Q: The target is the Mlr4354 like protein from Hyphomicrobiales.

Target sequence: MVAFSATPVVAQEVKLLQKFNDWAAYVSQGSPKVCFAVSQPRKSLPRNVRRGPIYFYTSDYPSDKIAGEISVKMGYPFPPGGKVTVTIGSDSFELFTKDEGAFVEKPEDEAKLVEALKAGSAMTIKGRSARGTNTTDEYSLSGTSSAIERAAKECTPEAG

Starting minibinder sequence: EEEELDEEADLPPDAPASEAERVYRRARRLLRGSRFRDSPEGRALFMLVDLKYIYIVVFRPLRRARQ

Predicted structure:
Amino acid sequence: MVAFSATPVVAQEVKLLQKFNDWAAYVSQGSPKVCFAVSQPRKSLPRNVRRGPIYFYTSDYPSDKIAGEISVKMGYPFPPGGKVTVTIGSDSFELFTKDEGAFVEKPEDEAKLVEALKAGSAMTIKGRSARGTNTTDEYSLSGTSSAIERAAKECTPEAG
Amino acid sequence: EEEELDEEADLPPDAPASEAERVYRRARRLLRGSRFRDSPEGRALFMLVDLKYIYIVVFRPLRRARQ
Repeated sequence: MVAFSATPVVAQEVKLLQKFNDWAAYVSQGSPKVCFAVSQPRKSLPRNVRRGPIYFYTSDYPSDKIAGEISVKMGYPFPPGGKVTVTIGSDSFELFTKDEGAFVEKPEDEAKLVEALKAGSAMTIKGRSARGTNTTDEYSLSGTSSAIERAAKECTPEAG
Repeated sequence: EEEELDEEADLPPDAPASEAERVYRRARRLLRGSRFRDSPEGRALFMLVDLKYIYIVVFRPLRRARQ
């Protein structure tokens, strides 16, 4: 049937670990296993724009030895070569884009962004859609450090 | 801005796509049109589908080609 079933498959595919204010931690035991902290914006501009779901993820994939990978969905496809800007306090980070996702190119910049997420209180993400619409999304960082740490604990090698 | 400015559009039909990309795009489209979309279970599944798409279909092949 369709690749995703609604009830028992959903319960097996993704599990809420804990909600921490405006962030939540999840695990998926599928292949690959992934543990992630995720949030959605508190405010998105422009308001009169229809977009798909908007998420900011930090993800651990133990089978690939990846921890703290940043990925962003803006709810629209990006133009070729498009960039996304993440601002937390005085720190600013540029993400490259591919299809509908935005990512950090260099591991050292990704580590700095993860530290900024844990230390900050709010985050602004700006992007431009393939159609040419400039968007601004504001996220709360309340609970971010706890969600990231909970996801990391779940994907620590001894158990899952 | 309802019908006149819709940023949720799919990729162009003539864009190259693997079988995995097509499966995930189809699942996403079916979820988008379903009343299940707004339930807690549907939101969690949509979230996972989107994450797995961008990692498995877009990002992981780039990593493996670099190793």

A: Every structure here, and every verdict on whether a change helps binding, is computed rather than measured.

Q: What does Leu51Thr do in the binder's fourth helix?

A: The starting design has no reliable placement on the target, so Leu51 has no assignable partners. The variant ranks lower. Threonine is smaller, more polar and less suited to a helix, any of which could matter.

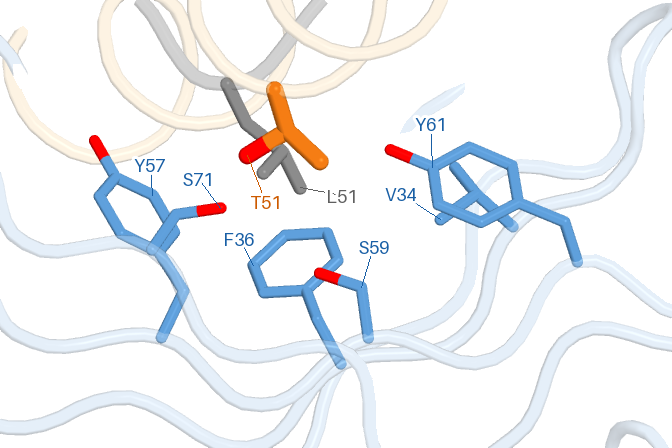
Leu51Thr, with the old side chain gray, the new one orange and target residues, including Phe36, Tyr57 and Tyr61, blue. Only one of the repeated predictions is pictured each time, with dashes for its possible hydrogen bonds; the description keeps to bonds found in a majority of the models.

Q: And Leu11Met, in a binder loop?

A: Leu11's contacts are likewise uncertain. The design ranks about the same, suggesting that either hydrophobic side chain is acceptable. The start remains the best design so far.

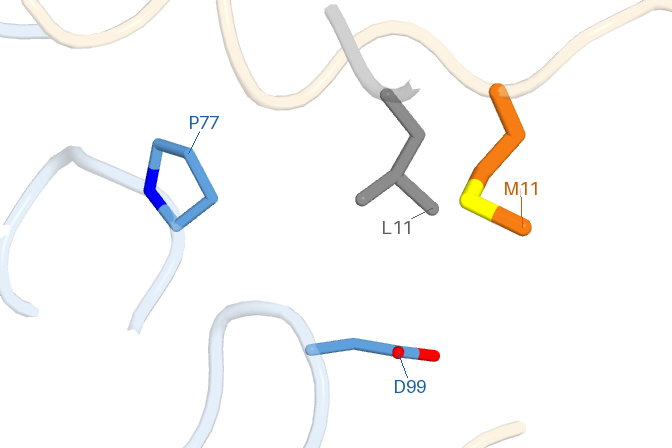
Leu11Met with target Pro77 and Asp99.

Q: What about Glu1Asp + Leu48Gln?

A: Glu1 is at the binder's tip and Leu48 in its fourth helix, neither with established contacts. The pair is expected to give a weaker binder. One substitution shortens an acid and the other makes a hydrophobic position polar, but this trial cannot separate them.

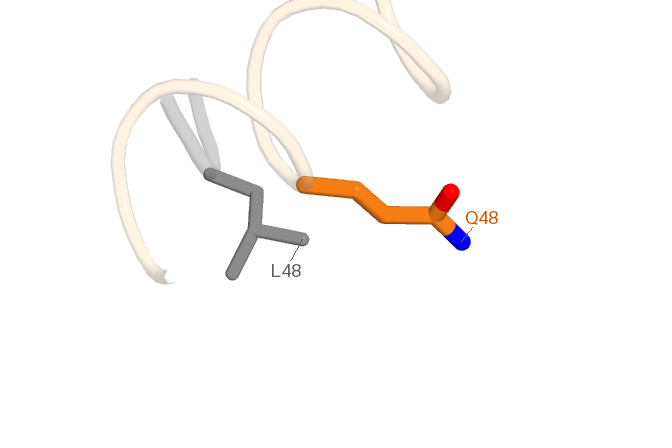
Leu48Gln, with the old binder laid onto the new pose and no target residue close enough to draw.

Q: How does Val58Glu fare?

A: Val58 lies further along that helix, its partners unresolved. The ranking is essentially unchanged, so a negative charge seems tolerable here, at least while the binder has no settled position.

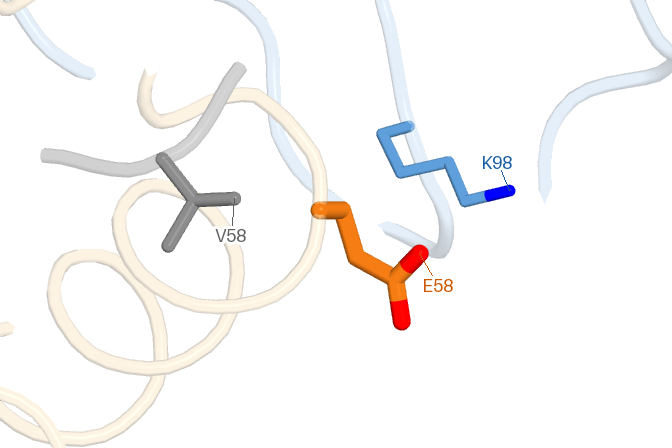
Val58Glu with target Lys98, the old binder overlaid on the new pose.

Q: What happens with Val23Ile?

A: Val23 belongs to the binder's second helix and has no dependable contacts. The modelled interaction stays about level. Isoleucine keeps the branched, hydrophobic character and adds only a carbon, which may explain the indifference.

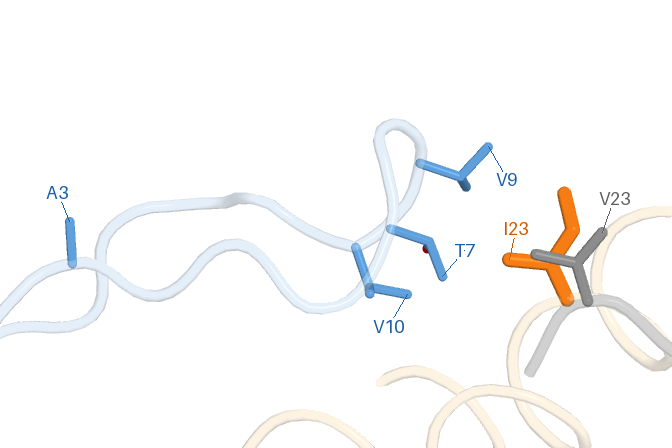
Val23Ile with target Thr7, Val9 and Val10.

Q: And Leu51Tyr + Ile56Val?

A: Both sit in the fourth helix, still without a trustworthy docking position. This variant ranks lower. Tyrosine adds a bulky ring and valine trims a hydrophobic side chain. A preference for leucine at 51 would fit the threonine result, but either substitution could be responsible.

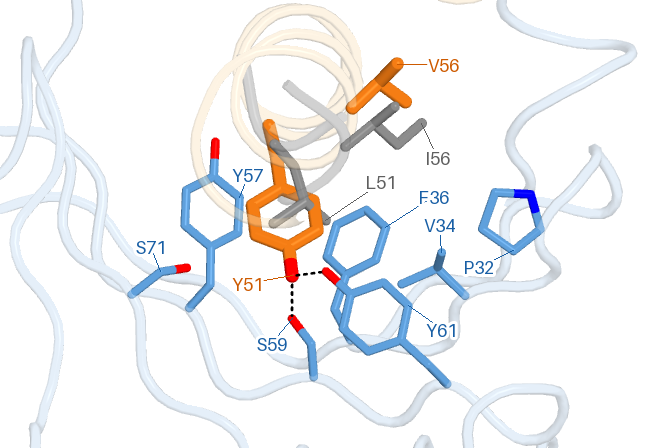
Leu51Tyr + Ile56Val with target residues including Phe36, Tyr57 and Tyr61.

Q: What does Leu30Val do?

A: What Leu30 touches from the second helix is unclear. The design ranks alongside the start, with no sign that the longer side chain is needed.

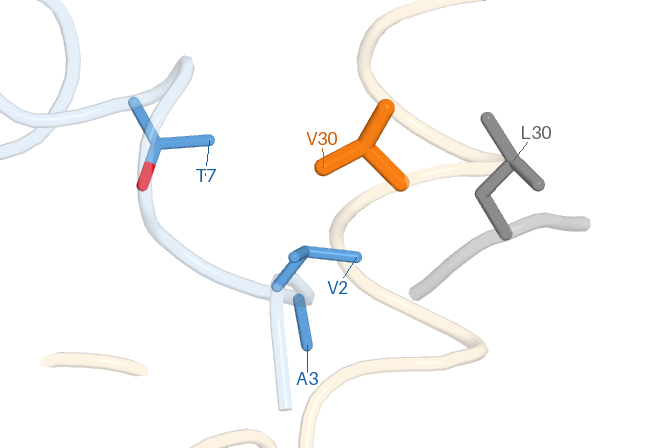
Leu30Val with target Val2, Ala3 and Thr7.

Q: How about Asp6Gly?

A: Asp6 is in the binder's first helix, with undetermined partners. Predicted binding is about the same. Simply removing the acidic side chain leaves the placement as uncertain as before.

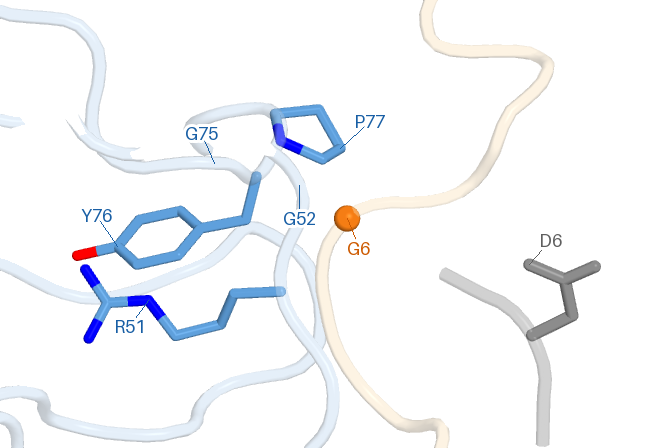
Asp6Gly with target Arg51, Gly52 and Tyr76, the old binder overlaid on the new pose.

Q: And Val49Asp?

A: Val49, in the fourth helix, has no contacts that can be trusted. The modelled interaction gets weaker. Aspartate is a poor helix former and costly to bury, so it may disturb either the binder's fold or its interface.

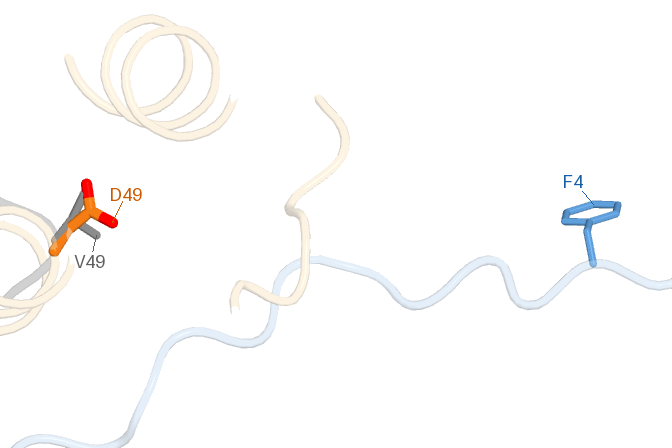
Val49Asp with target Phe4.

Q: What does Glu1Asp do alone?

A: The terminal Glu1 has no defined partner, and shortening it leaves the ranking much the same. That points to Leu48Gln as the likely cause of the earlier pair's decline.

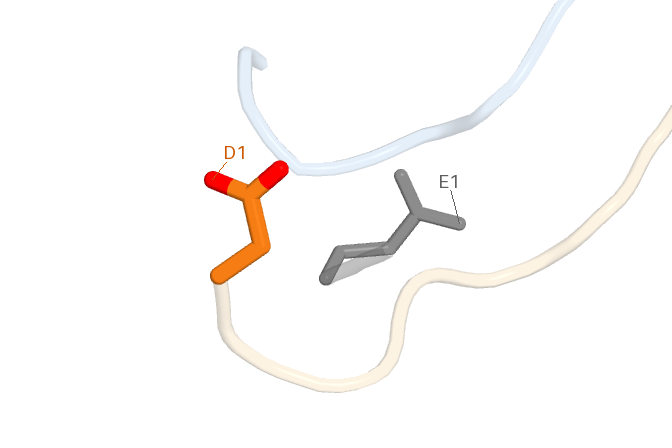
Glu1Asp, with the old binder overlaid on the new pose and no target residue in drawing range.

Q: What about Ala27Arg?

A: Ala27 sits in the second helix, its relation to the target unknown. The variant is expected to be a weaker binder. A long, charged side chain may not fit where alanine does, though no contacts confirm this.

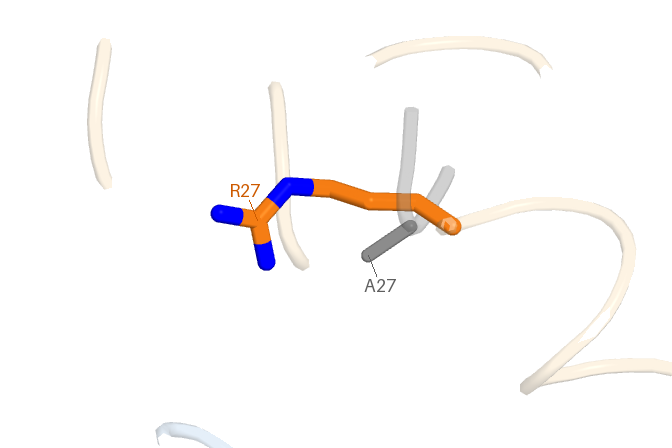
Ala27Arg, with the old binder overlaid on the new pose and no target residue near enough to show.

Q: How does Leu48Asn + Val49Ser compare?

A: These fourth-helix neighbors have no firm contacts in the starting design. The pair ranks lower, so the start is still the best design so far. Although their effects are not separated, the result fits the earlier hints that this stretch prefers hydrophobic residues.

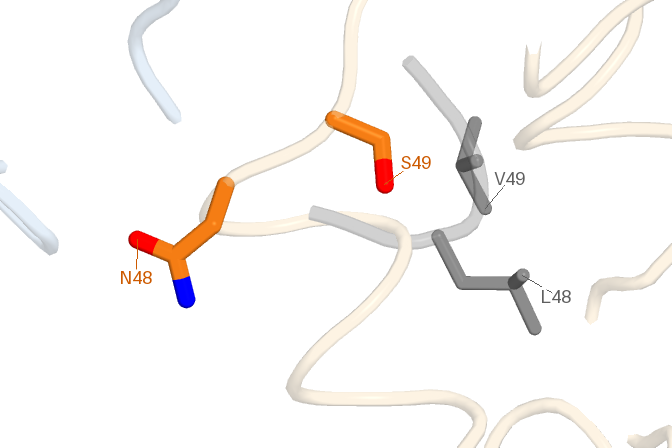
Leu48Asn + Val49Ser, with the old binder overlaid on the new pose and no target residue in drawing range.

Q: And Glu4Asp + Asp6Leu?

A: Both original acids lie in the first helix, without assignable partners. The design ranks far higher and becomes the best design so far, carrying both substitutions forward. It now adopts a credible pose, with Leu6 against target Val9 and Val10, while Asp4 makes no lasting contact. Leucine covering those hydrophobic valines is a plausible reason, although this trial does not isolate it.

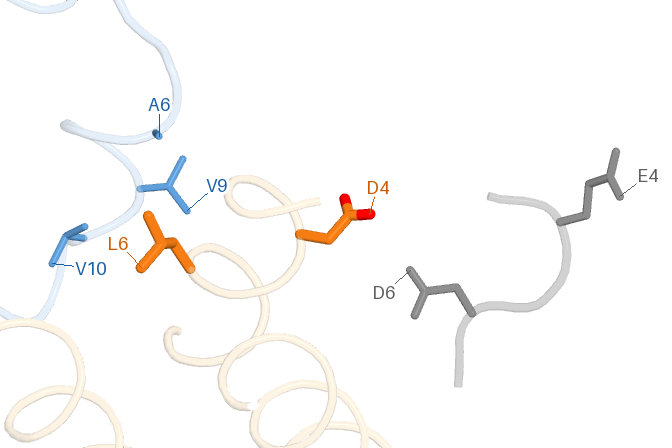
Glu4Asp + Asp6Leu with target Ala6, Val9 and Val10, the old binder overlaid on the new pose.

Q: From that design, what does Leu6Glu do?

A: Leu6 rests on target Val9 and Val10. Replacing it makes the modelled interaction far weaker. The pose shifts: Glu6 forms a salt bridge and a backbone-to-backbone hydrogen bond with target Arg50, and lies against target Arg51 and Gly52. Binder Glu3 and Asp4 also gain contacts, but binder Asp50 loses its hydrogen bond and packing with target Tyr57. The new polar contacts apparently cannot replace a hydrophobic anchor, which aspartate and glycine at position 6 also lack.

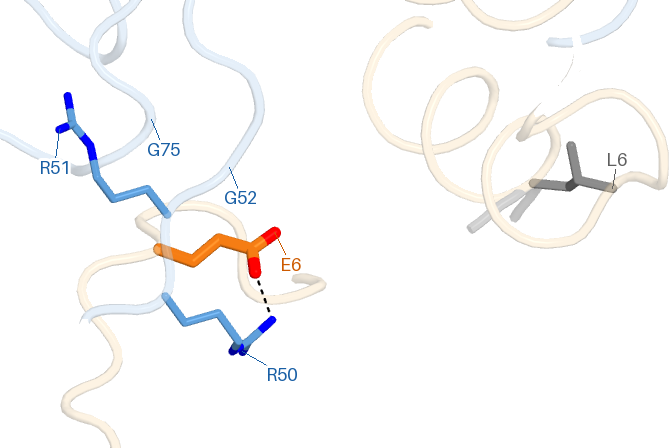
Leu6Glu with target Arg50, Arg51 and Gly52, the old binder overlaid on the new pose.

Q: What about Leu51Ser?

A: In the best design so far, Leu51 nestles against target Phe36 and Tyr57. The variant ranks far lower. Ser51 makes a backbone hydrogen bond to target Tyr61, and binder Arg28 gains a salt bridge with target Glu100, but binder Met47 and Tyr53 lose their packing on target Tyr57 and Asp99, respectively. This aromatic patch probably needs leucine's shape and hydrophobicity, consistent with the threonine and tyrosine variants.

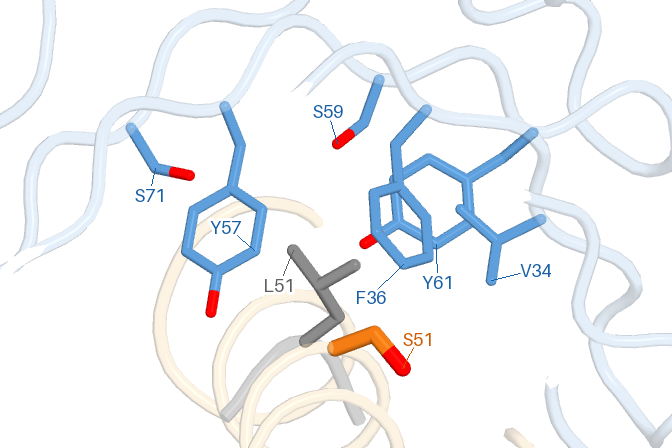
Leu51Ser with target residues including Phe36, Tyr57 and Tyr61.

Q: How does Glu8Leu fare?

A: Glu8, in the first helix, has no persistent contact with the target. The variant is expected to be a stronger binder and becomes the best design so far. Leu8 has no persistent contact either, but binder Tyr24 gains a hydrogen bond to target Lys73, and binder Arg28 a salt bridge with target Glu100. The effect may be indirect, perhaps through steadying a helix crowded with negative charges.

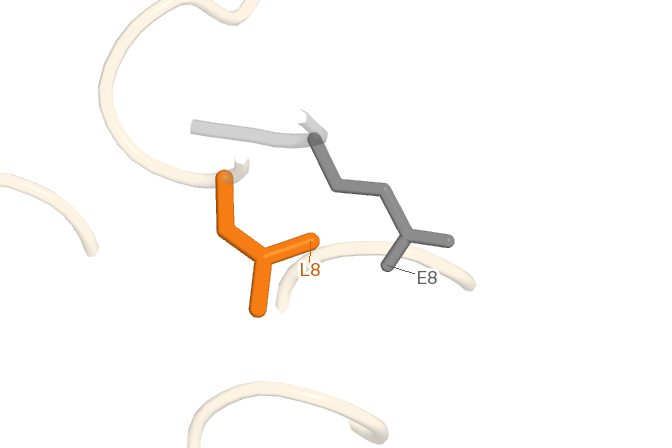
Glu8Leu, with no target residue close enough to draw.

Q: And Leu31Met?

A: Leu31, in the second helix, does not consistently touch the target. With methionine the modelled interaction gets far stronger, making this the best design so far. Met31 reaches target Pro53, as does binder Arg28. Binder Ala9 now meets target Glu13 and binder Leu45 meets target Val10, while binder Leu62 leaves target Glu105. Methionine's longer, flexible chain probably fits against the proline ring where branched leucine cannot.

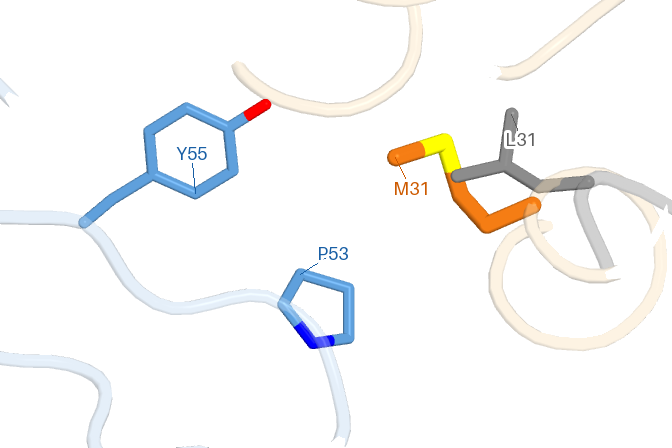
Leu31Met with target Pro53 and Tyr55.

Q: What happens with Ala9Ser?

A: Ala9 lies against target Glu13 from the first helix. The design ranks far lower. Ser9 holds no steady contact, and binder Met31 loses target Pro53. Serine is more polar and less helix-friendly than alanine, so it may unsettle a close fit on which other contacts depend.

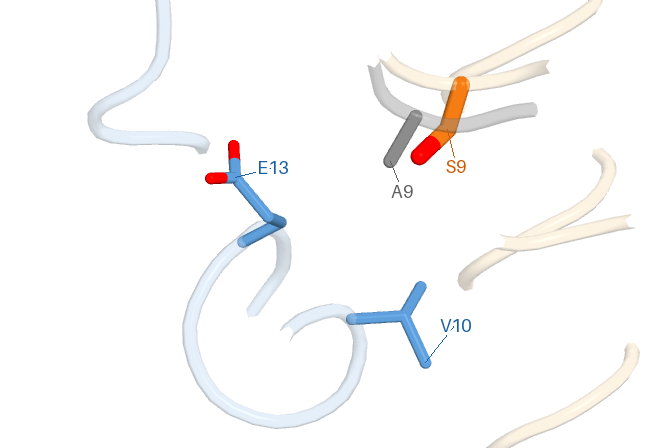
Ala9Ser with target Val10 and Glu13.

Q: What about Glu2His + Arg35Ile?

A: Glu2, in the first helix, only grazes target Ser5 and Ala6, while Arg35, in the third, brushes target Phe4. The result is expected to be a far weaker binder. Neither new residue keeps a stable contact, and binder Leu6 and Ala9 lose their packing on target Val9 and Glu13, respectively. The first helix may be less well seated, but neither substitution can be singled out.

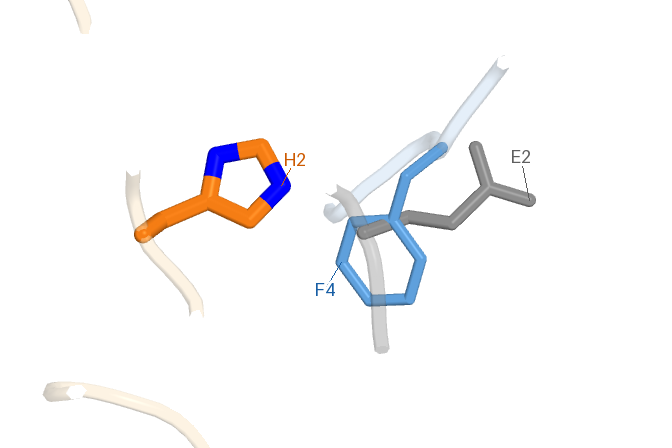
Glu2His with target Phe4, the old binder overlaid on the new pose.

Q: Which design ranks highest overall?

A: The one carrying Glu4Asp + Asp6Leu + Glu8Leu + Leu31Met. It ranks far higher than the start, and its interface is predicted with confidence.

Final sequence: EEEDLLELADLPPDAPASEAERVYRRARRLMRGSRFRDSPEGRALFMLVDLKYIYIVVFRPLRRARQ

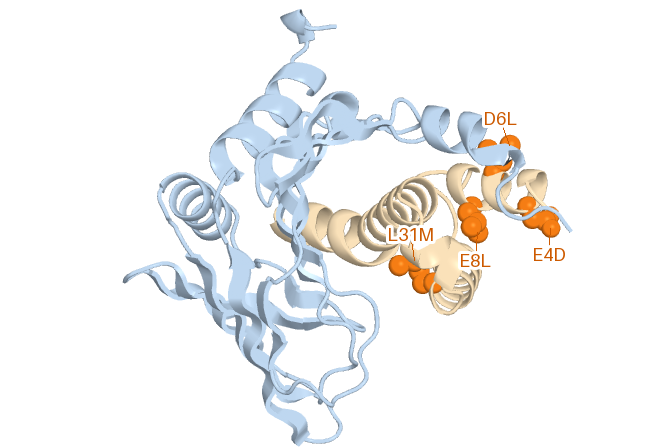
The final complex, with the target pale blue, the binder pale orange and the side chains that differ from the start as orange spheres.

Q: What does this target want from a binder?

A: The predictions favor a hydrophobic face on the binder's fourth helix. Met47 and Leu51 cover target Phe36 and Tyr57, Leu48 meets target Val14, and Ile54, Val58 and Phe59 gather around target Phe103. Of these, leucine at 51 has the strongest support.

Complementary charges border that face. Binder Asp50 pairs with target Lys73, binder Arg28 with target Glu100, binder Arg63 with target Asp64 and Glu69, and binder Arg66 with target Glu110, although no trial tests these pairs directly.

Outside that helix, the predictions favor leucine at 6 against target Val9, a small alanine at 9 beside target Glu13, and flexible methionine at 31 on target Pro53, with leucine at 8 apparently helping indirectly. They disfavor an acid at 6, serine at 9, arginine at 27, polar residues at 48, 49 and 51, and the combination Glu2His + Arg35Ile. Above all, they favor keeping well-fitted hydrophobic packing over trading it for new hydrogen bonds or salt bridges.